An arginine stood on a helix of the target, just beyond a pair of aspartates and a few turns from a hydrophobic patch. The target was a response regulator from Kibdelosporangium philippinense, possibly just one domain of it, and the binder was a three-helix minibinder of 69 residues.

The target sequence: MCRNGGHGVPERWTRRSGTVDTALVYVICRDRSGSSGPGSGSGRRREMGTMIRVLIVDDDLRVRSALRAFLGAHPGFDVIGEAAGSEAALEIARTLGPHVAVVDVHLPELDNGLELVHDLGEMKVPVVAISLDLAARHSALAAGASRFLDKASVPEFLLDALRQMT

The starting binder: MPSIAEHLLIFMRALSRELPGDEEARRLARRALREIRRAPDDPRRIRSIMRLFFREYEEIRERRRRRRR

A model of the two together, with the target as the first chain:
């Protein structure tokens, strides 16, 4: 059990009541500070046994849970964080260093999924943008997404897209 | 190679087991699963089934948000 106490990064769960709540629940502590590993230069390509560290961003808890279960049922993926909105997503990305993010660009009205895609790209986190609105494809790619998927196509294409991006 | 239908089963099962007030969403998910089983190797048909599911699911979510007063 990891209790990261990090300021600026919400803790994984310390408050169960109702606030599950997005930002506080979804920070996952994944340290294995095994200093024996050259921690930084892991730019090597994905190989057998290498876990792809995934951040999921979608405002619907049920969809996030389905994505997490889907990725967890397949070898090679580790969902290291989940967020319902862009602020929490950026905090998780900065703190935990995902290899890739899956971002629903249709976030609640006070949030901007395309701006999140751009900001993650500035942090060198490649993005698979997803949406039920195919008209968002051009905008998502222009914002810097590496891939765009129709949300209904996710079970068909997501795993291969994530593998190709890392 | 796992079939697209198996991937969808995993995804839809997880979705249908979430939150309360899900009876209508669970019926939609089960209907989608039945339709996929009728054409498990037809990706275009499966994609159409999923798109319809998500559209109706979003309408359920919208209705619940409006009624959650």
């Amino acid at each position: 059990m990891c209790r990261n106490g990090g300021h600026g990064v919400p803790e994984r769960w310390t408050r169960r009541s109702g606030t599950v709540d997005t930002a506080l629940v979804y920070v996952i502590c994944r340290d294995r500070s095994g200093s024996s590993g050259p921690g930084s230069g892991s730019g090597r390509r994905r190989e057998m046994g290498t876990m792809i560290r995934v951040l999921i961003v979608d405002d619907d808890l049920r969809v996030r849970s389905a994505l997490r279960a889907f990725l967890g049922a397949h070898p090679g993926f580790d969902v290291i964080g989940e967020a319902a909105g862009s602020e929490a997503a950026l905090e998780i990305a900065r703190t935990l260093g995902p290899h890739v993010a899956v971002v629903d660009v249709h976030l609640p009205e006070l949030d901007n999924g395309l701006e999140l895609v751009h900001d993650l790209g500035e942090m060198k986190v490649p993005v698979v943008a997803i949406s039920l609105d195919l008209a968002a494809r051009h905008s998502a790619l222009a914002a810097g997404a590496s891939r765009f998927l129709d949300k209904a196509s996710v079970p068909e294409f997501l795993l291969d897209a994530l593998r190709q991006m890392t | 190679m796992p079939s697209i239908a198996e991937h969808l089963l995993i995804f839809m099962r997880a979705l249908s087991r979430e939150l309360p007030g899900d009876e209508e969403a669970r019926r939609l998910a089960r209907r989608a699963l039945r339709e996929i089983r009728r054409a498990p190797d037809d990706p275009r048909r499966i994609r159409s089934i999923m798109r319809l599911f998500f559209r109706e699911y979003e309408e359920i979510r919208e209705r619940r948000r409006r009624r959650r007063r």

All structures were predicted, and every effect came from comparing computed interface scores, with nothing measured. Each variant carried changes to the binder and was compared with the baseline, the best design up to that point.

## Variant 1: Leu15Ala

We began in the binder's first helix, where Leu15 rested against the target's Arg62 and Val63. With alanine there, predicted binding was reduced. No reliable bound arrangement emerged, which suggested that a methyl group was too short to fill the space.

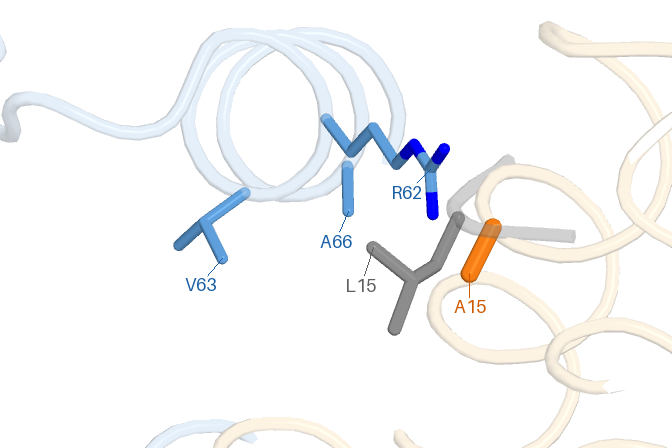
Leu15Ala by the target's Arg62, Val63 and Ala66, with the old side chain gray, the new one orange and target residues blue. Throughout, dashed lines are the polar contacts of just the one model drawn; some don't hold up in repeat predictions, and the text doesn't count them.

## Variant 2: Arg61Tyr

In the binder's third helix, Arg61 formed salt bridges with the target's Asp59 and Asp60. Tyrosine left predicted binding essentially unchanged. The ring lay against Asp60, and the binder's Phe11 picked up the target's Phe70. The lost charge pairs were apparently either dispensable or compensated.

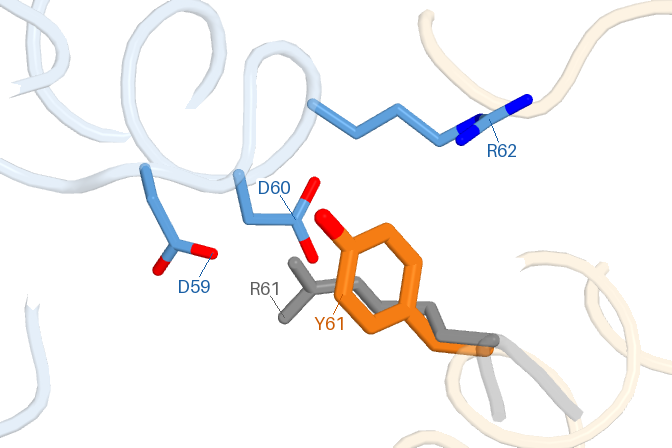
Arg61Tyr beside the target's Asp59, Asp60 and Arg62.

## Variant 3: Ile4Arg

Near the start of the first helix, Ile4 touched the target's Glu156. The arginine variant was level with the baseline by the score. The binder shifted, and Arg4 leaned on Glu156 without forming a salt bridge. Putting opposite charges side by side evidently guaranteed nothing.

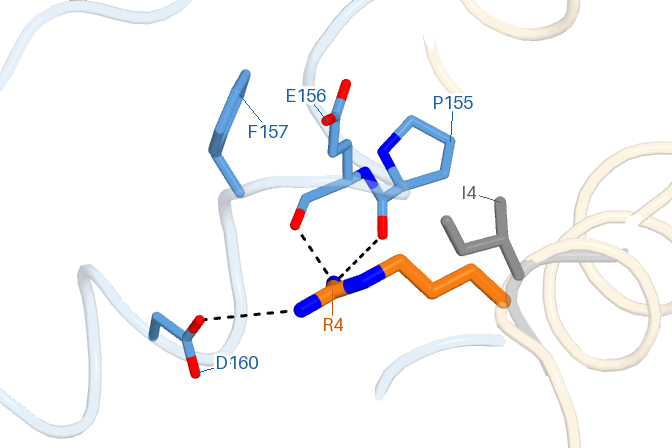
Ile4Arg near the target's Pro155, Glu156 and Phe157.

## Variant 4: Ile10Val

Ile10, further along that helix, met the target's Ala73. Trimming it to valine made no real difference to predicted binding. The binder repositioned and Val10 met the target's Phe70 instead, perhaps trading one hydrophobic contact for an equivalent one.

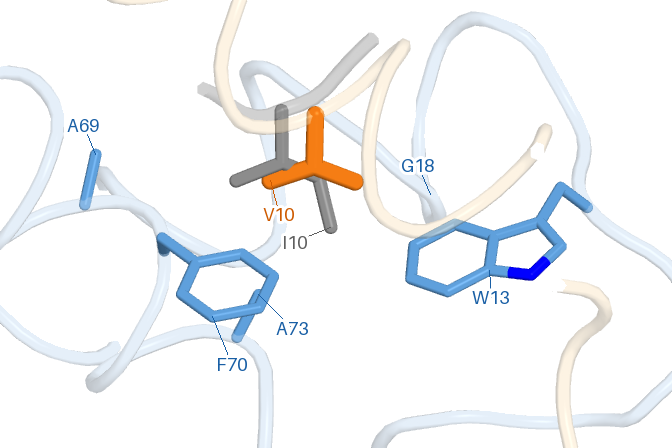
Ile10Val with the target's Ala69, Phe70 and Ala73.

## Variant 5: Ala14Asn/Glu18Asp/Phe54His/Arg61Tyr

Here Ala14 had touched the target's Ala66, and Glu18 its Arg62 and Ser65. Phe54 had covered the target's Leu132, Lys151 and Ala152, while Arg61 paired with the aspartates.

This variant was expected to be a weaker binder, and its placement was uncertain. Polar groups at the nonpolar positions 14 and 54 were plausible causes, though neither was tested alone.

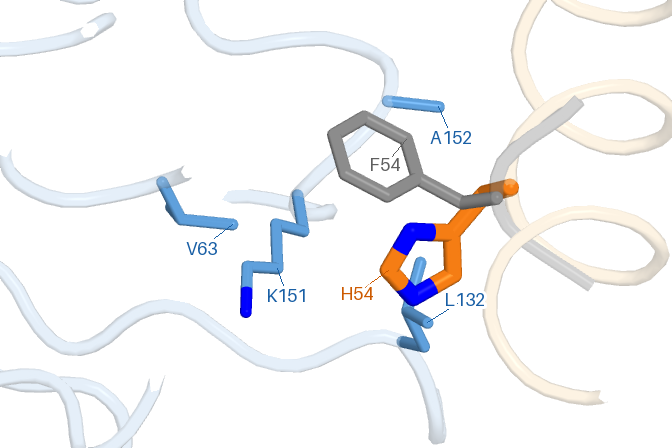
Phe54His by the target's Leu132, Lys151 and Ala152.

## Variant 6: Glu18Ala

Glu18, in the loop after the first helix, lay against the target's Arg62 and hydrogen-bonded to its Ser65. Alanine proved superior by the score, and this became the baseline.

Ala18 retained only Arg62. Meanwhile the binder's Phe11 reached the target's Phe70, and Leu15 moved from the target's Val63 to Ala66. The smaller residue may have let the helix settle, with the hydrogen bond worth little so close to solvent.

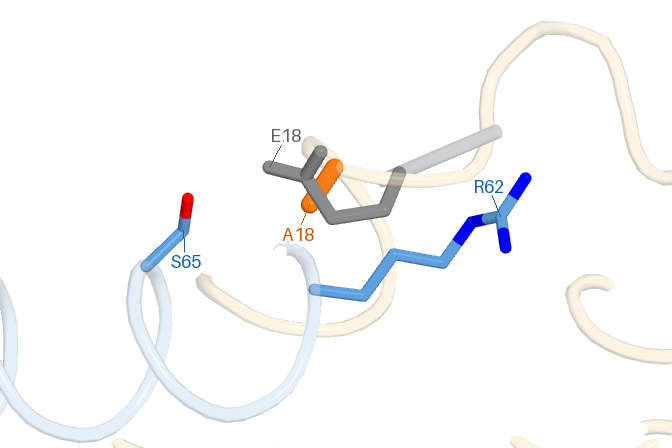
Glu18Ala next to the target's Arg62 and Ser65.

## Variant 7: Ala14Leu

Ala14 faced the target's Ala66, one small side chain against another. Leucine gave a variant that was inferior by the score. The complex could not be modelled with confidence, so the cause was unclear. Perhaps these surroundings left no room for the larger residue.

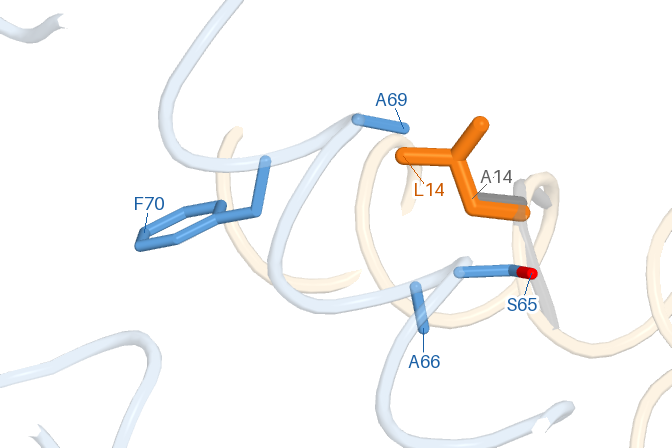
Ala14Leu facing the target's Ala66, Ala69 and Phe70.

## Variant 8: Arg27Ala

Arg27, in the binder's second helix, had no lasting contact with the target. Predicted binding was about the same with alanine. Ala27 also stayed clear, although the binder moved so that its Arg31 and Ala32 met the target's Trp13. Those additions brought no evident benefit.

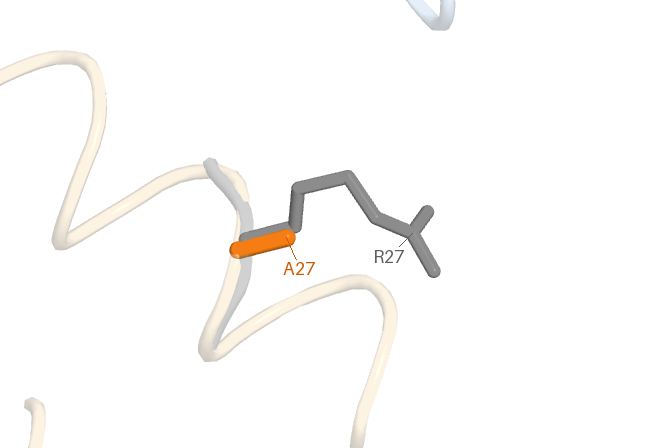
Arg27Ala, with no target residue close enough to draw.

## Variant 9: Arg55Leu

Arg55 in the third helix likewise had no regular partner on the target. The leucine variant was indistinguishable from the baseline by the score. The binder's Met50 gained the target's Pro155, but Leu55 remained outside the interface, which probably explained the indifference.

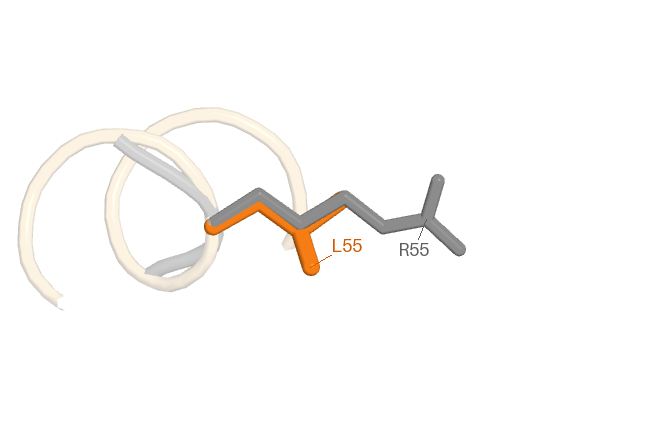
Arg55Leu, with no target residue near enough to show.

## Variant 10: Ile10Leu/Ala14Leu/Leu19Val/Glu58Gln

Along the first helix, Ile10 touched the target's Phe70 and Ala73, and Ala14 its Ala66. Leu19 in the loop leaned on the target's Arg62, and Glu58 in the third helix grazed its Leu132.

This combination was expected to be a much stronger binder, and all four changes entered the baseline.

The binder took up a new position. On the target, Leu10 now met Ile28 and Phe70, Leu14 spanned Ala66, Ala69 and Phe70, Val19 touched Leu61 and Arg62, and Gln58 settled on Leu132. The binder's Phe11 reached the target's Val154, while Leu15 regained Val63 and hydrogen-bonded through its backbone to Arg62.

Remember that Ala14Leu alone had been unfavorable. Its companions may have allowed a fit that accommodated it, but no single change could take the credit.

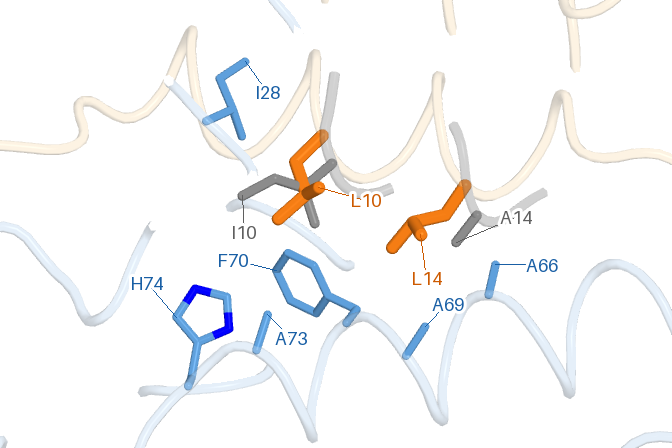
Ile10Leu and Ala14Leu with the target's Ile28, Ala66, Ala69 and Phe70.

## Variant 11: Met1Ser/Leu10Thr/Ile49Leu/Arg61Tyr

Met1 had no steady partner. Leu10 touched the target's Ile28 and Phe70, Ile49 its Val9 and Trp13, and Arg61 now paired with its Asp59, Asp60 and Asp104. Predicted binding fell sharply.

In the shifted complex, Thr10 lost touch with the target, Leu49 kept only Trp13, and Tyr61 hydrogen-bonded to Asp59. The binder's Leu14 also came off Phe70. Since Arg61Tyr had been neutral on an earlier baseline, the small, polar threonine was a reasonable but unproven suspect.

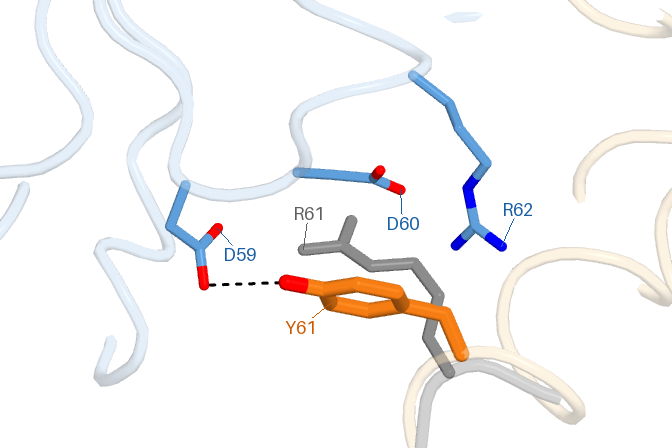
Arg61Tyr with the target's Asp59, Asp60 and Arg62.

## Variant 12: Leu15Val/Asp22Glu/Arg34Leu/Ile49Val

Leu15 sat on the target's Val63 and Ala66, and both it and the binder's Asp22 made backbone hydrogen bonds to the target's Arg62, with Asp22 adding a salt bridge. Arg34 touched the target's Arg16, and Ile49 its Val9 and Trp13.

By the score, this variant was far inferior, and it found no dependable placement. Shortening Leu15 echoed the earlier alanine result, but the other changes could also have contributed.

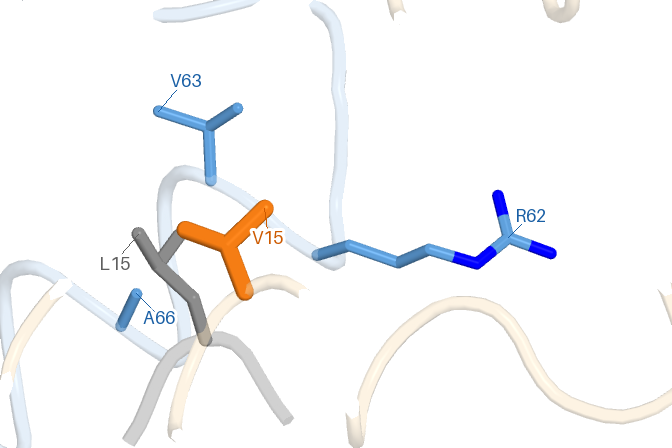
Leu15Val near the target's Arg62, Val63 and Ala66.

## Variant 13: Leu14Ile

Leu14 lay across the target's Ala66, Ala69 and Phe70. With its isomer, isoleucine, predicted binding was greatly reduced.

Ile14 kept the alanines but missed Phe70. The binder shifted, separating its Phe11 from the target's Val154 and breaking the hydrogen bond from Leu15 to Arg62. Isoleucine branches closer to the backbone, and that shape probably fitted this surface less well.

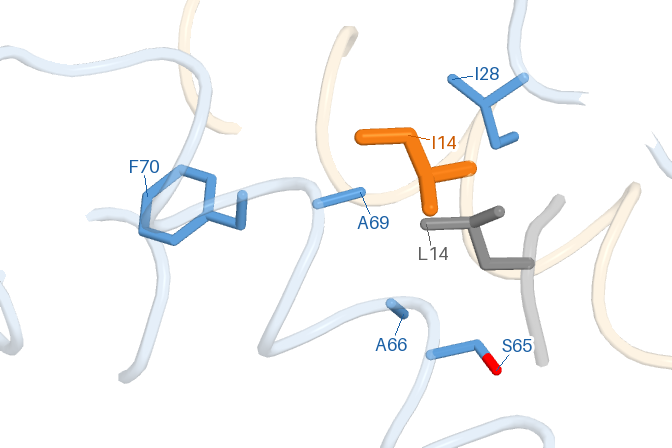
Leu14Ile against the target's Ala66, Ala69 and Phe70.

## Variant 14: Leu14Tyr/Leu15Phe/Arg37Asn/Arg61Leu

The two leucines together covered the target's helix from Arg62 to Phe70. Arg37 brushed the target's Thr19, Val20 and Asp21, and Arg61 engaged its aspartate cluster.

The result was expected to be a far weaker binder, with no trustworthy model of the complex. The aromatic rings may have crowded the helix, and leucine could not pair with aspartates, but these effects were inseparable.

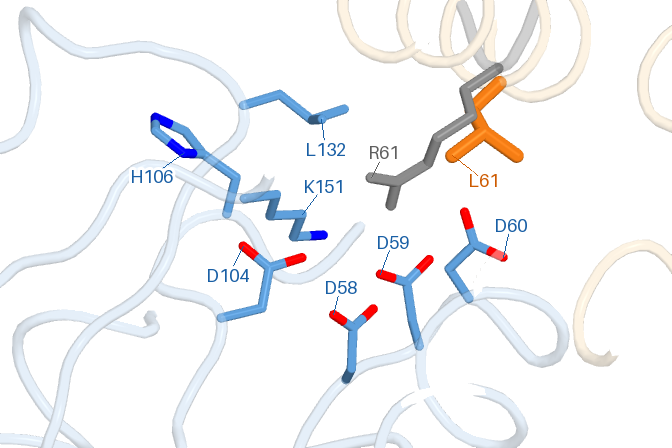
Arg61Leu among the target's Asp59, Asp60, Asp104 and Lys151.

## Variant 15: Phe11Tyr

Phe11, midway along the first helix, nestled among the target's Ala66, Leu67, Phe70, Val154 and Pro155. Adding a hydroxyl made the variant markedly inferior by the score. No convincing complex was predicted. This nonpolar pocket likely offered the hydroxyl neither room nor a hydrogen-bond partner.

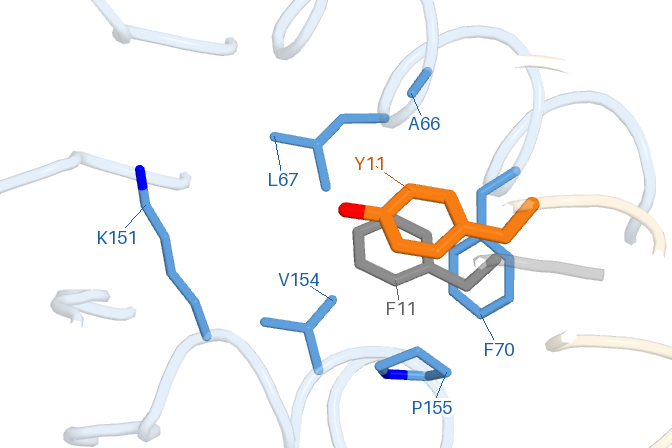
Phe11Tyr amid the target's Ala66, Leu67, Phe70, Val154 and Pro155.

## Variant 16: Arg51Leu

From the third helix, Arg51 made a salt bridge to Asp150 on a target strand. Leucine reduced predicted binding severely, and the binder's position became uncertain. The same substitution had been harmless at position 55, away from the target, so the lost charge pair was the likely explanation.

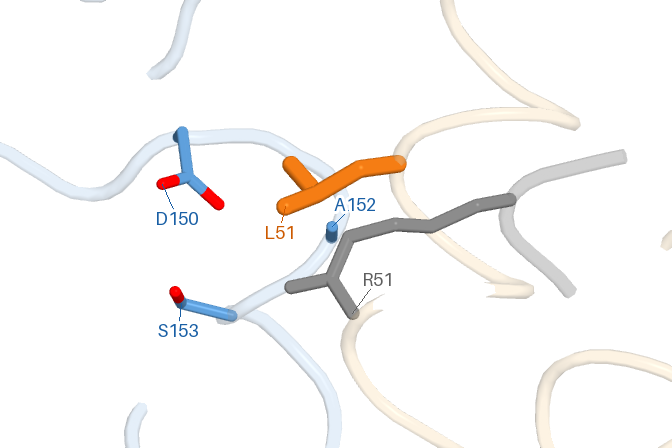
Arg51Leu beside the target's Asp150, Ala152 and Ser153.

## Variant 17: His7Lys

His7 in the first helix touched the target's Phe70 and Pro155 and hydrogen-bonded to its His74. With lysine, predicted binding was improved, and the change was carried into the baseline.

Lys7 kept Phe70 and Pro155 but gave up the hydrogen bond, and the binder's Arg61 lost the target's Asp104. The contacts did not explain the gain. Longer-range attraction to the target's Glu156 was one possibility.

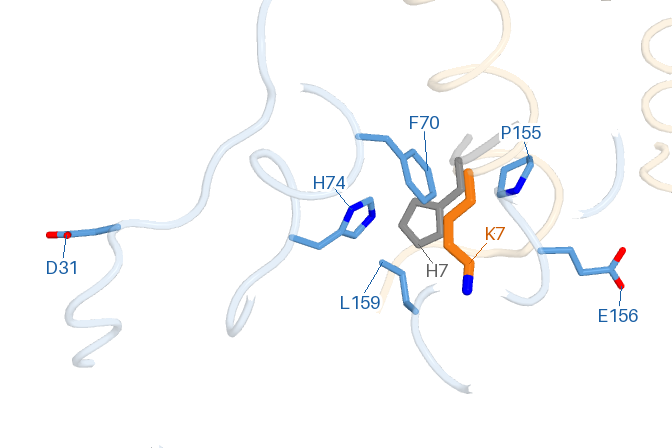
His7Lys with the target's Phe70, His74, Pro155 and Glu156.

## Variant 18: Phe54Met

Phe54 in the third helix lay over the target's Leu132, Lys151 and Ala152. The methionine variant was expected to be a weaker binder.

Met54 had the same neighbors, but the binder shifted, its Lys7 leaving the target's Phe70 and its Val19 leaving Leu61. A rigid, flat ring may have braced this side better than a flexible chain.

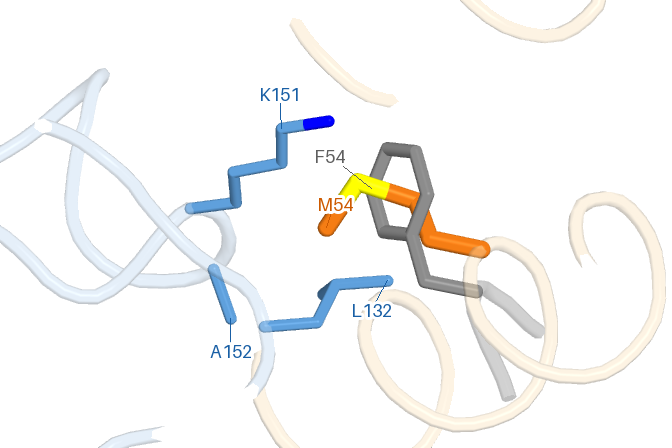
Phe54Met over the target's Leu132, Lys151 and Ala152.

## The resulting design

The best design was variant 17, carrying His7Lys/Ile10Leu/Ala14Leu/Glu18Ala/Leu19Val/Glu58Gln. It was far superior to the start by the score, and its interface was predicted with confidence.

Its sequence: MPSIAEKLLLFMRLLSRAVPGDEEARRLARRALREIRRAPDDPRRIRSIMRLFFREYQEIRERRRRRRR

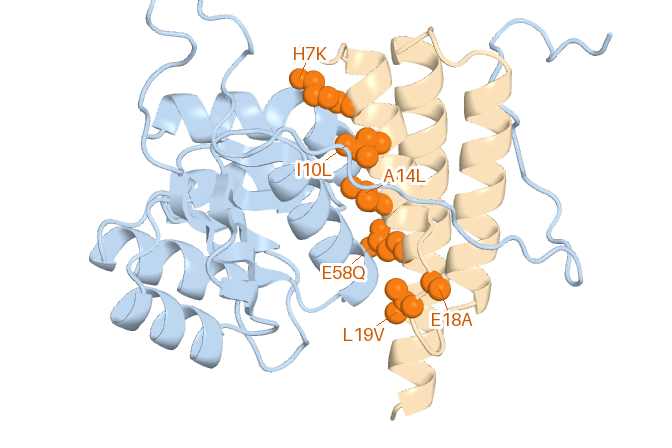
The final complex, with the target pale blue, the binder pale orange and side chains that differ from the start as orange spheres.

So what did this target want? The predictions favored a hydrophobic face on the binder's first helix. Phe11 filled the target pocket lined by Leu67, Phe70, Val154 and Pro155, and Leu15 covered the target's Val63 and Ala66. Leucines at 10 and 14 flanked the target's Phe70, though Leu14 was favored only when it arrived with its companion changes.

On the third helix, the predictions favored phenylalanine at 54, over the target's Leu132, Lys151 and Ala152, and arginine at 51, opposite its Asp150. Arg61 complemented the target's aspartates, but tyrosine had served equally well at the start.

Around the edge, alanine at binder position 18 and lysine at 7 were preferred, even though each cost a hydrogen bond. The loop residues Val19 and Asp22 helped surround the target's Arg62, while positions 4, 27 and 55 tolerated the changes tried.

The things to avoid, by these predictions, were a hydroxyl on Phe11, a shortened Leu15, isoleucine at 14, methionine at 54 and the loss of charge at 51. At the center of this interface, even a close chemical relative was often a poor substitute.